Mutating a nanobody against an OmpR family response regulator

The starting design was a 123-residue nanobody, modelled with its three binding loops against a DNA-binding response regulator of the OmpR family from Planctomycetota.

Target sequence: MSDQDEPLRLKDKKILVVDDDPEIRAAIDHALQAEGALTQVCGDGNSAVRICEGDPPDLVVLDMMLPKRSGFLVLEKVKKFESAPRVIMVTANEGKRHQQYAENLEVDGYLLKPVRLERLITLAEDLLGGD

Starting nanobody: EVQLVESGGRLVRTGGSLRLSCAASGFIPFVLAMGWFRQAPGKEREVVAAIQTRKGKTWHADFVKGRFTISRDNAKNTVYLQMNSLKPEDTAVYYCAASNTVSGGKVRTYDYWGQGTQVTVSS

Modelled complex:
Amino acid sequence: MSDQDEPLRLKDKKILVVDDDPEIRAAIDHALQAEGALTQVCGDGNSAVRICEGDPPDLVVLDMMLPKRSGFLVLEKVKKFESAPRVIMVTANEGKRHQQYAENLEVDGYLLKPVRLERLITLAEDLLGGD
Amino acid sequence: EVQLVESGGRLVRTGGSLRLSCAASGFIPFVLAMGWFRQAPGKEREVVAAIQTRKGKTWHADFVKGRFTISRDNAKNTVYLQMNSLKPEDTAVYYCAASNTVSGGKVRTYDYWGQGTQVTVSS
Repeated sequence: MSDQDEPLRLKDKKILVVDDDPEIRAAIDHALQAEGALTQVCGDGNSAVRICEGDPPDLVVLDMMLPKRSGFLVLEKVKKFESAPRVIMVTANEGKRHQQYAENLEVDGYLLKPVRLERLITLAEDLLGGD
Repeated sequence: EVQLVESGGRLVRTGGSLRLSCAASGFIPFVLAMGWFRQAPGKEREVVAAIQTRKGKTWHADFVKGRFTISRDNAKNTVYLQMNSLKPEDTAVYYCAASNTVSGGKVRTYDYWGQGTQVTVSS
């Protein structure tokens, strides 16, 4: 595949994208796939937990505001799994208390909306590169 | 308004010791790691050491291993760099930085930077 001959920063990394906004979800999904990631997507917190349990990803890109189960509850649950993924949370909320809560739940990265896609790819690459 | 402010840089002799400090004024959103970087004239900025804010896990570059130690004051967003056995090649402007990720080894993951403090090591 000619497009796959370029340097792929996320080659074969399993990444779950969780966002209930279909346009944001698609934009993130496309950007990650363009870097070689093997992606799954979902729009709610309960689906996110089921996917992480049944087919654990290397990384979850996790919206804080989700229907059915909040992003914080998803983070808390998936970090207790034996094969816990890395988690980058995305949020519109920059408050200190949200940050402290996410840190206490061992979030691996945090991004403000609107999501800068190059920044997301950079953080994902660094988290998944072992350093 | 957020600023990272470094202090403690000065002229020291080869073999000497120096402690740098970095304090944050105001709230820096989503800081998961802090680090020290350096830049010598004509060279690219490079990581010296990093520390995760929650768990205190540290990383040190190979070129300072055993000589420099990063640490953090848990009550304040203040980080320190203890520099021992200084060499002339350690001469640089040292920068404090903060990151939105627990990964600490790369300049590109740091979004918040101080103005820098000069360290000069004389032979």

Numbering runs sequentially along each chain and follows no antibody scheme. All structures and binding effects described here are computed predictions, not experimental findings.

In the binder's CDR3, Asn100 and Val102 paired backbone to backbone with target Tyr110 and Asp108, while Lys106, Arg108 and Asp111 formed salt bridges with Asp126, Glu125 and Arg119 of a target helix. In CDR1, Phe27 lay against target Gly95, Lys96 and Gln99, Phe30 reached target Tyr110 and Leu112, and Leu32 covered target Val107 to Gly109. From CDR2, Arg54 and Lys55 met target Glu103 and Glu106.

1. Per the model, R54T probably left recognition of the target intact. Arg54 in CDR2 had rested against target Glu103 and Asn104, and the shorter threonine reached only Glu103. Neither the length nor the positive charge of arginine seemed necessary here. The starting design remained the running best.

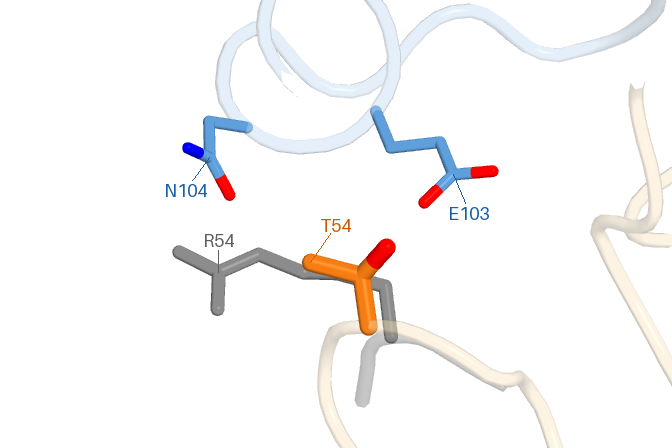
R54T beside target Glu103 and Asn104, with the old side chain gray, the new one orange and target residues blue. In every panel, a dashed line is a polar contact in that particular model; a bond that most other predictions lack is treated as absent in the text.

2. As far as predicted binding went, T109N was beneficial. Thr109 in CDR3 had touched target Leu123 and Asp126 and made a backbone hydrogen bond to Arg119. Asparagine kept that bond, gave up Leu123, and added hydrogen bonds to Arg119 and Asp126. An amide can both donate and accept, which probably suited these oppositely charged neighbours. Binder Asn100 and Ser103 also gained hydrogen bonds, and the mutation was carried forward.

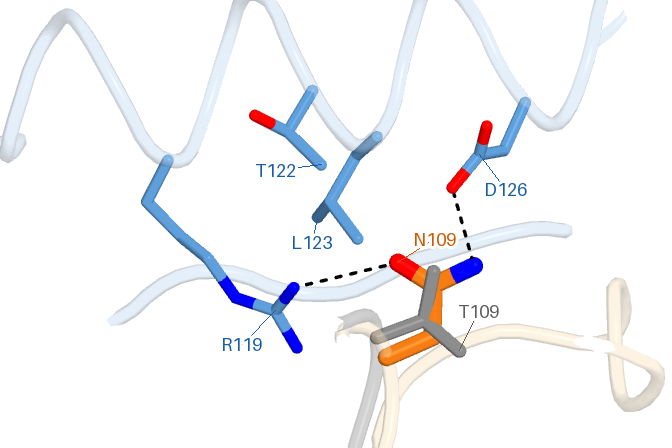
T109N with target Arg119, Thr122, Leu123 and Asp126.

3. As for N100L, the binder was predicted to end up binding better. Leucine preserved the backbone pairing of this CDR3 position with target Tyr110, but exchanged asparagine's hydrogen bonds to Tyr110 and Arg119 for packing against Tyr110 and Leu112. Covering this hydrophobic patch was apparently worth more than the polar contacts. Elsewhere, binder Arg54 gained a hydrogen bond to the backbone of target Leu105, and binder Ser103 left target Asp126. The variant became the running best.

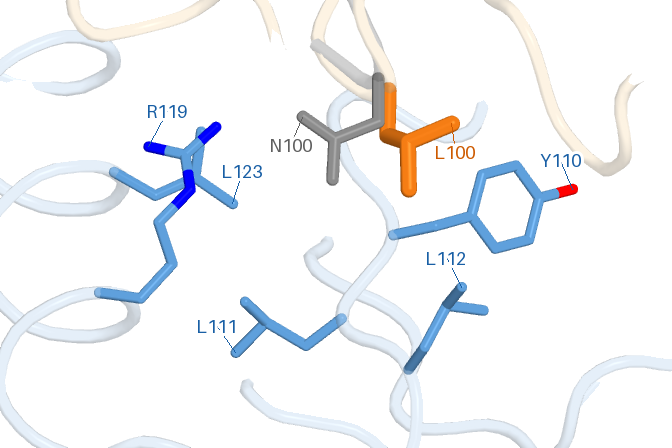
N100L with target Tyr110, Leu112, Arg119 and Leu123.

4. G105R, applied to this binder, yielded a tighter binder in the model. Neither glycine nor arginine made a lasting contact from this CDR3 position, and binder Arg54 and Asn109 lost hydrogen bonds to target Glu103 and Arg119, respectively. The contacts therefore did not explain the gain, although general attraction to an acidic target was one possibility. The mutation was kept.

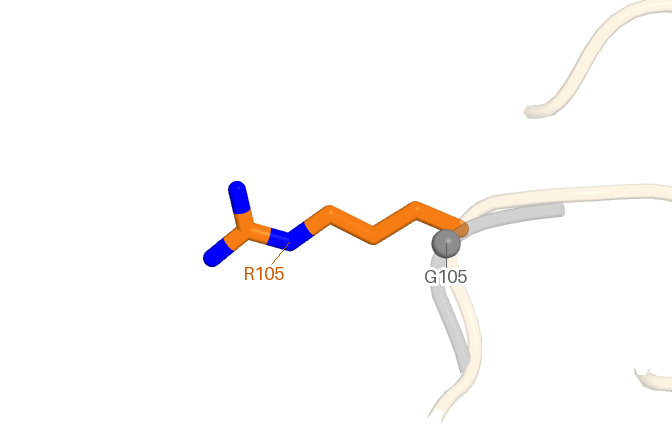
G105R, with no target residue near enough to be drawn.

5. Per the model, D111N probably made little difference to recognition. Asp111 in CDR3 had formed a salt bridge with target Arg119, which the neutral asparagine only grazed. The binder's CDR1 also lost contacts with target Lys96 and Gln99, while binder Phe30 and Arg54 gained contacts with target Ala102. Either the bridge contributed little or the rearrangement compensated for it. The running best kept Asp111.

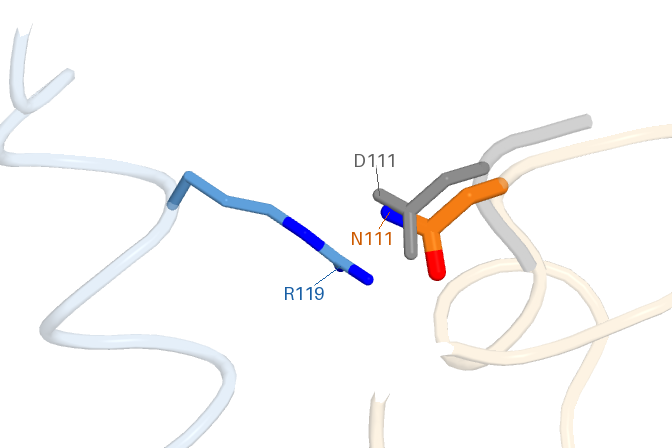
D111N beside target Arg119.

6. As far as binding the target went, F30L was computed to be beneficial. Phe30 in CDR1 had contacted target Thr91, Gln99, Tyr110 and Leu112. Leucine retained only Tyr110 of these and picked up Glu94 and Tyr101. Binder Phe27 moved from target Lys96 and Gln99 to His98 and Tyr101, and binder Pro29 also met His98. The smaller hydrophobic side chain may have let the loop and the target settle together more comfortably. This variant became the running best.

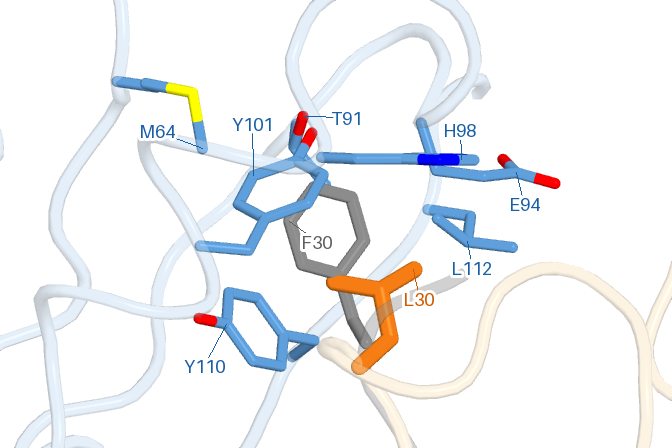
F30L among target Thr91, Glu94, His98, Tyr101, Tyr110 and Leu112.

7. As for R108Y, the binder ended up with worse predicted binding. Arg108 in CDR3 had formed salt bridges with target Glu125 and Asp126, despite lying near the like-charged target Arg9. Tyrosine kept the contacts with target Arg119 and Thr122 and hydrogen-bonded to Asp126, but the salt bridges vanished, as did the one from binder Lys106. Charge pairing with this acidic stretch of helix seemed to outweigh any repulsion from Arg9, and arginine stayed.

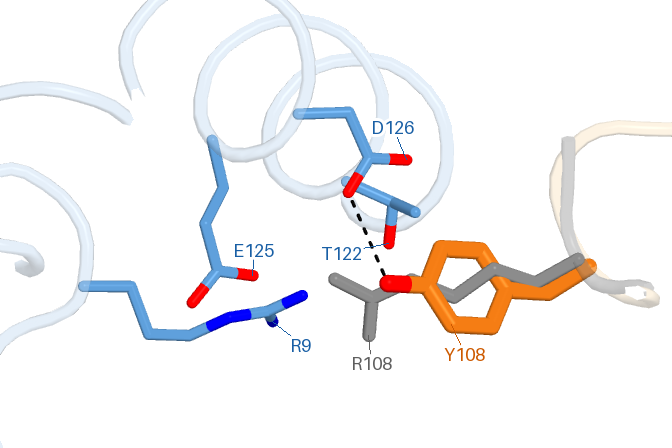
R108Y with target Arg9, Thr122, Glu125 and Asp126.

8. T101Y, applied to the running best, yielded a far looser binder in the prediction. Thr101 in CDR3 had hydrogen-bonded to the backbone of target Asp108 while touching Leu123. Tyrosine lost that bond, although it gained contacts with target Gly109 and Arg119. Between the backbone-paired binder residues Leu100 and Val102, a short hydroxyl-bearing side chain probably fitted where a large ring was awkward. The mutation was discarded.

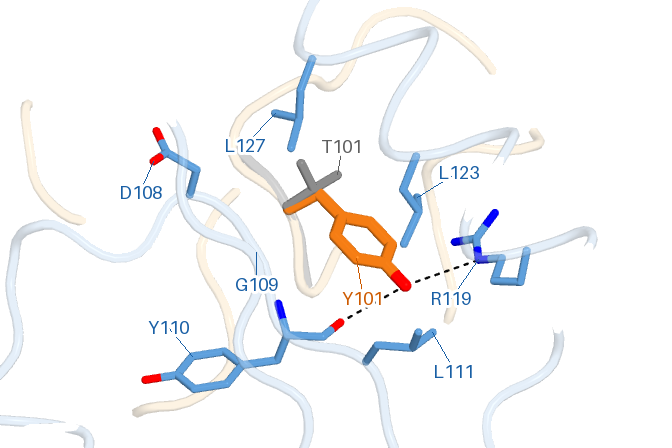
T101Y with target Asp108, Gly109, Arg119 and Leu123.

9. Per the model, P29G probably left recognition unchanged. Pro29 in CDR1 had leaned on target His98 and Tyr101, whereas glycine merely brushed Tyr110. Binder Ser103 also lost touch with target Asp131. Neither the packing nor the rigidity of proline appeared essential, but the variant offered no gain and was not kept.

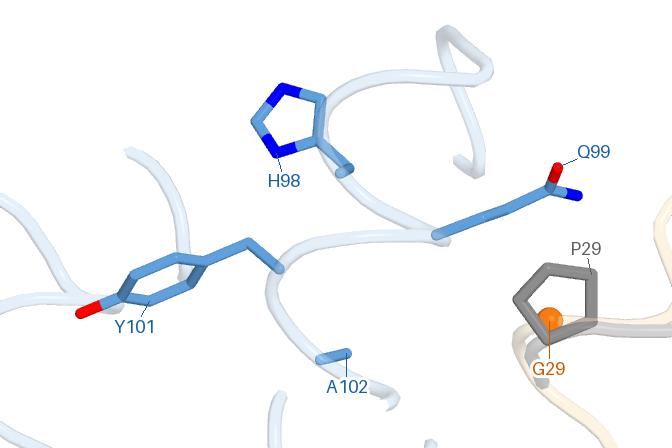
P29G near target His98, Gln99, Tyr101 and Ala102.

10. As far as predicted binding went, L32F+Y112D was severely detrimental. Leu32 in CDR1 had fitted against target Val107 through Tyr110, while Tyr112 in CDR3 had scarcely reached target Leu112. The variant could not be placed reliably on the target, so its contacts were unknown. Crowding by the phenyl ring was plausible, as was a penalty for the new charge, but the two could not be separated. Neither mutation was retained.

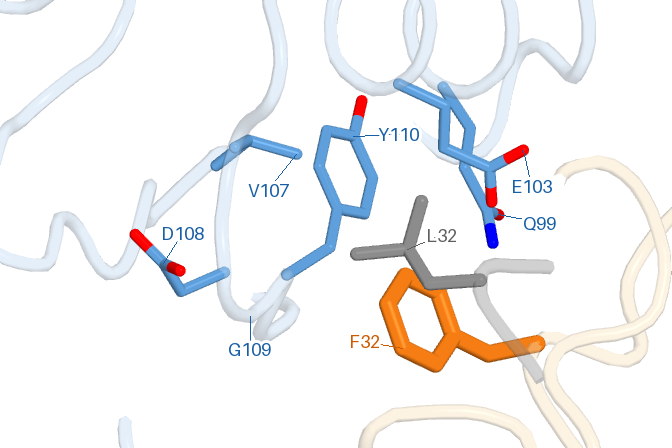
L32F with target Gln99, Glu103 and Val107 through Tyr110.

11. As for F27K, the binder was expected to bind far worse. Phe27 in CDR1 had nestled against target Glu94, His98 and Tyr101, and with lysine the model found no dependable binding arrangement. A flexible, charged side chain was probably a poor substitute for a ring among aromatic neighbours, even with a glutamate nearby. The running best kept Phe27.

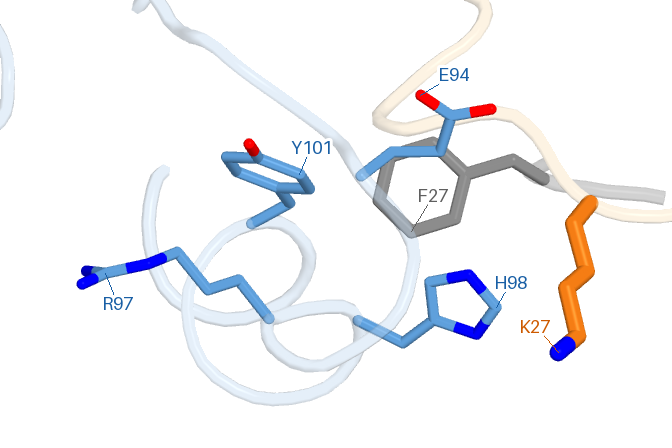
F27K laid onto the earlier design's pose, with target Glu94, Arg97, His98 and Tyr101.

12. S103D+N109Y, applied to this binder, yielded much looser predicted binding. In CDR3, Ser103 had touched target Asp131 and Asn109 had hydrogen-bonded to target Asp126. The variant's position on the target was uncertain. Aspartate might have been repelled by these acidic residues, or tyrosine might have been too bulky beside the helix, but neither could be singled out. Both were dropped.

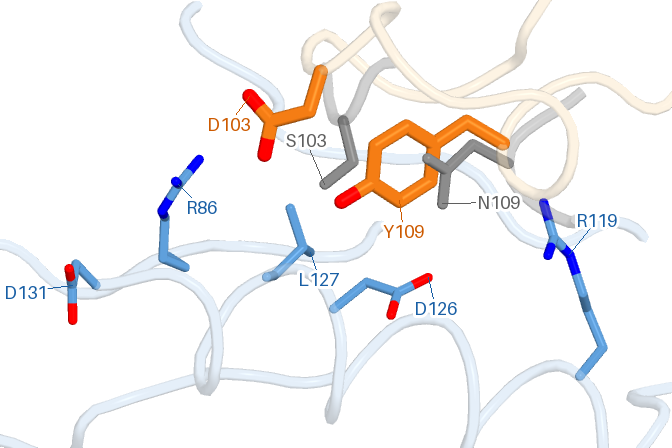
S103D+N109Y with target Arg86, Arg119, Asp126, Leu127 and Asp131.

13. Per the model, L32Y probably impaired recognition severely. Leucine's fit against target Val107 through Tyr110 gave way to a complex too uncertain to interpret. Here the CDR1 mutation stood alone, suggesting that this stretch of the target left little room for an aromatic ring. That reading also fitted the earlier variant containing Phe32. Leucine was retained.

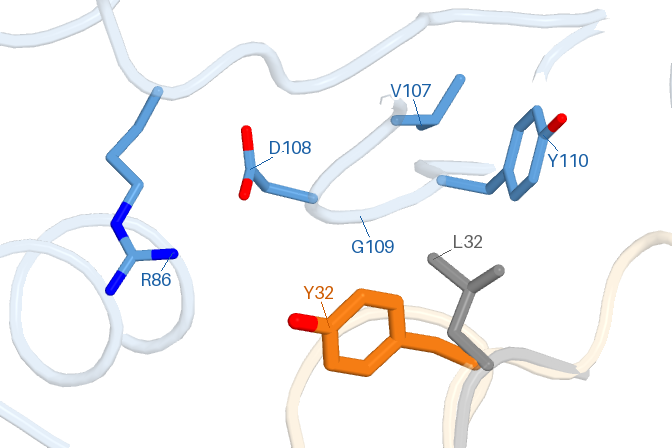
L32Y laid onto the earlier design's pose, with target Arg86 and Val107 through Tyr110.

14. As far as modelled binding went, K55Q was neutral. Lys55 in CDR2 had formed a salt bridge with target Glu106 in the starting design, but by now only skimmed it. Glutamine made no persistent contact, and there was presumably little to lose. The running best was unchanged.

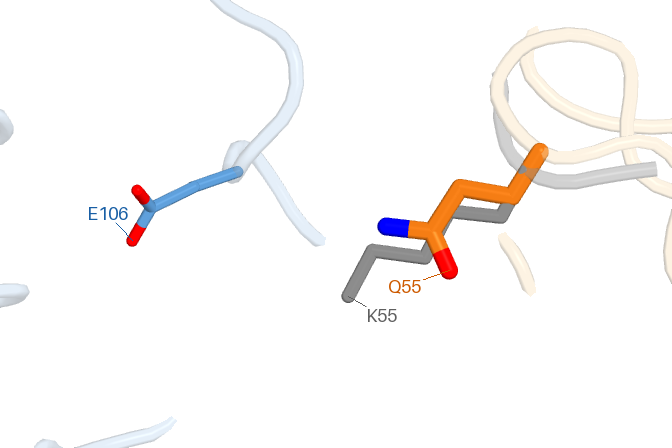
K55Q beside target Glu106.

15. As for G104D, the binder was predicted to bind about as well as before. Gly104 in CDR3 had lightly touched target Asp131, and aspartate held no stable contact, which may have spared it a clash of like charges. Other contacts shifted in both directions: binder Asn109, for example, gained a hydrogen bond to target Arg119 as binder Arg108 lost one. The mutation was not carried forward.

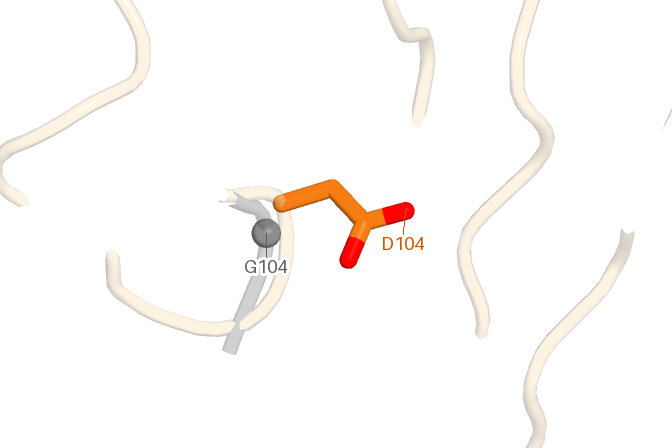
G104D, with no target residue close enough to be shown.

16. S99A+G104M, applied to the running best, yielded a tighter binder in the model. Position 99 in CDR3 made no sustained target contact as either serine or alanine. Where Gly104 had only grazed target Asp131, Met104 hydrogen-bonded to it through the backbone. Binder Ser103 and the backbone of Arg105 bonded to it as well, and Ser103 also reached target Asp126. The gain may thus have come from a better loop shape, though neither mutation could be credited alone. Both were kept.

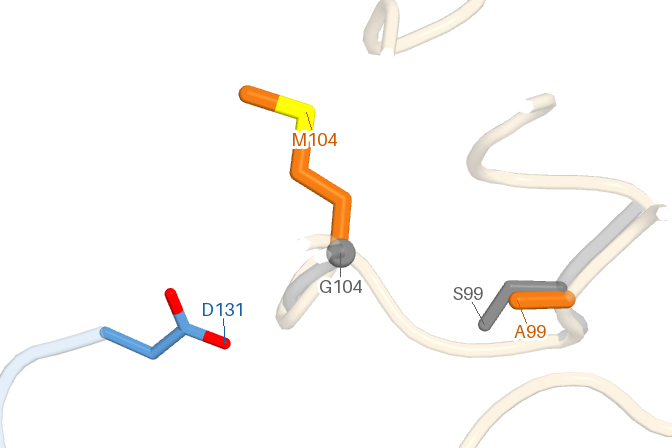
S99A+G104M with target Asp131.

17. Per the model, S103A probably left recognition intact. Ser103 in CDR3 had touched target Asp126 and hydrogen-bonded to Asp131, whereas alanine lay against Leu127 and Asp131. Binder Phe27, Arg108 and Asn109 also lost contacts. The hydroxyl seemed dispensable, perhaps because nonpolar packing replaced it. The running best kept serine.

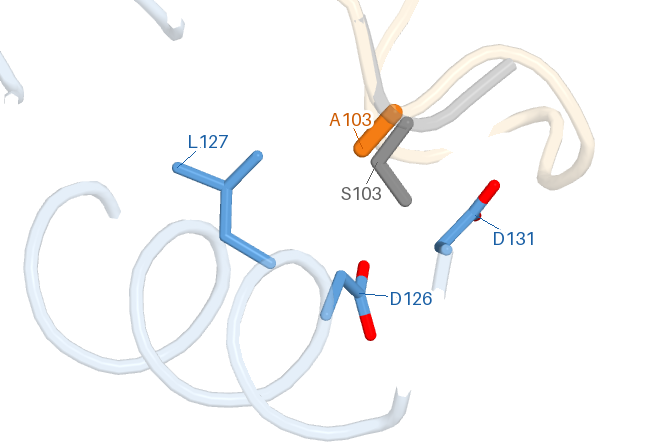
S103A with target Asp126, Leu127 and Asp131.

The best design overall was variant 16, carrying F30L+S99A+N100L+G104M+G105R+T109N. It was predicted to bind far better than the starting nanobody, and its interface was modelled with confidence.

Final nanobody: EVQLVESGGRLVRTGGSLRLSCAASGFIPLVLAMGWFRQAPGKEREVVAAIQTRKGKTWHADFVKGRFTISRDNAKNTVYLQMNSLKPEDTAVYYCAAALTVSMRKVRNYDYWGQGTQVTVSS

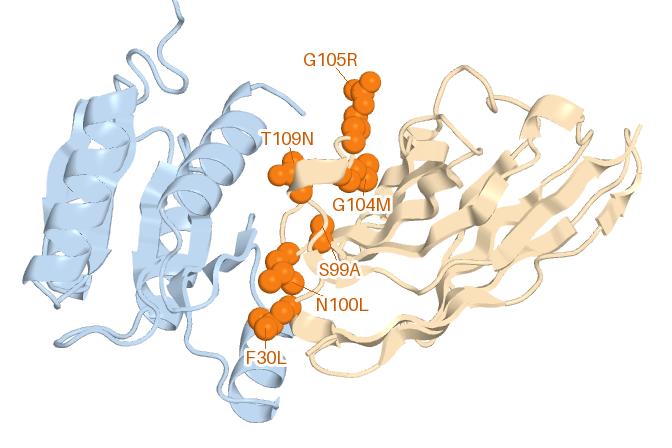
The whole final complex, with the target pale blue, the binder pale orange and the side chains that differ from the start as orange spheres.

The predictions favored a binder built around backbone pairing of its residues 100 and 102 with target Tyr110 and Asp108. At binder position 100 they preferred a hydrophobic leucine over target Tyr110 and Leu112, and at 101 a small threonine able to bond to the target backbone. In CDR1 they favored an aromatic ring at 27 and leucines at 30 and 32.

Along the target helix, the preference was for polar partners: a positive residue at binder position 108 for target Glu125 and Asp126, and a compact amide at 109 for target Arg119 and Asp126. Binder Arg105, and Ala99 together with Met104, were also favored, for less certain reasons. Binder positions 29, 54, 55 and 111 tolerated the substitutions tried, as 103 tolerated alanine. The changes to avoid, by these predictions, were bulky rings at binder positions 32 and 101, lysine at 27, replacing the charge at 108 with tyrosine, and the pair S103D+N109Y.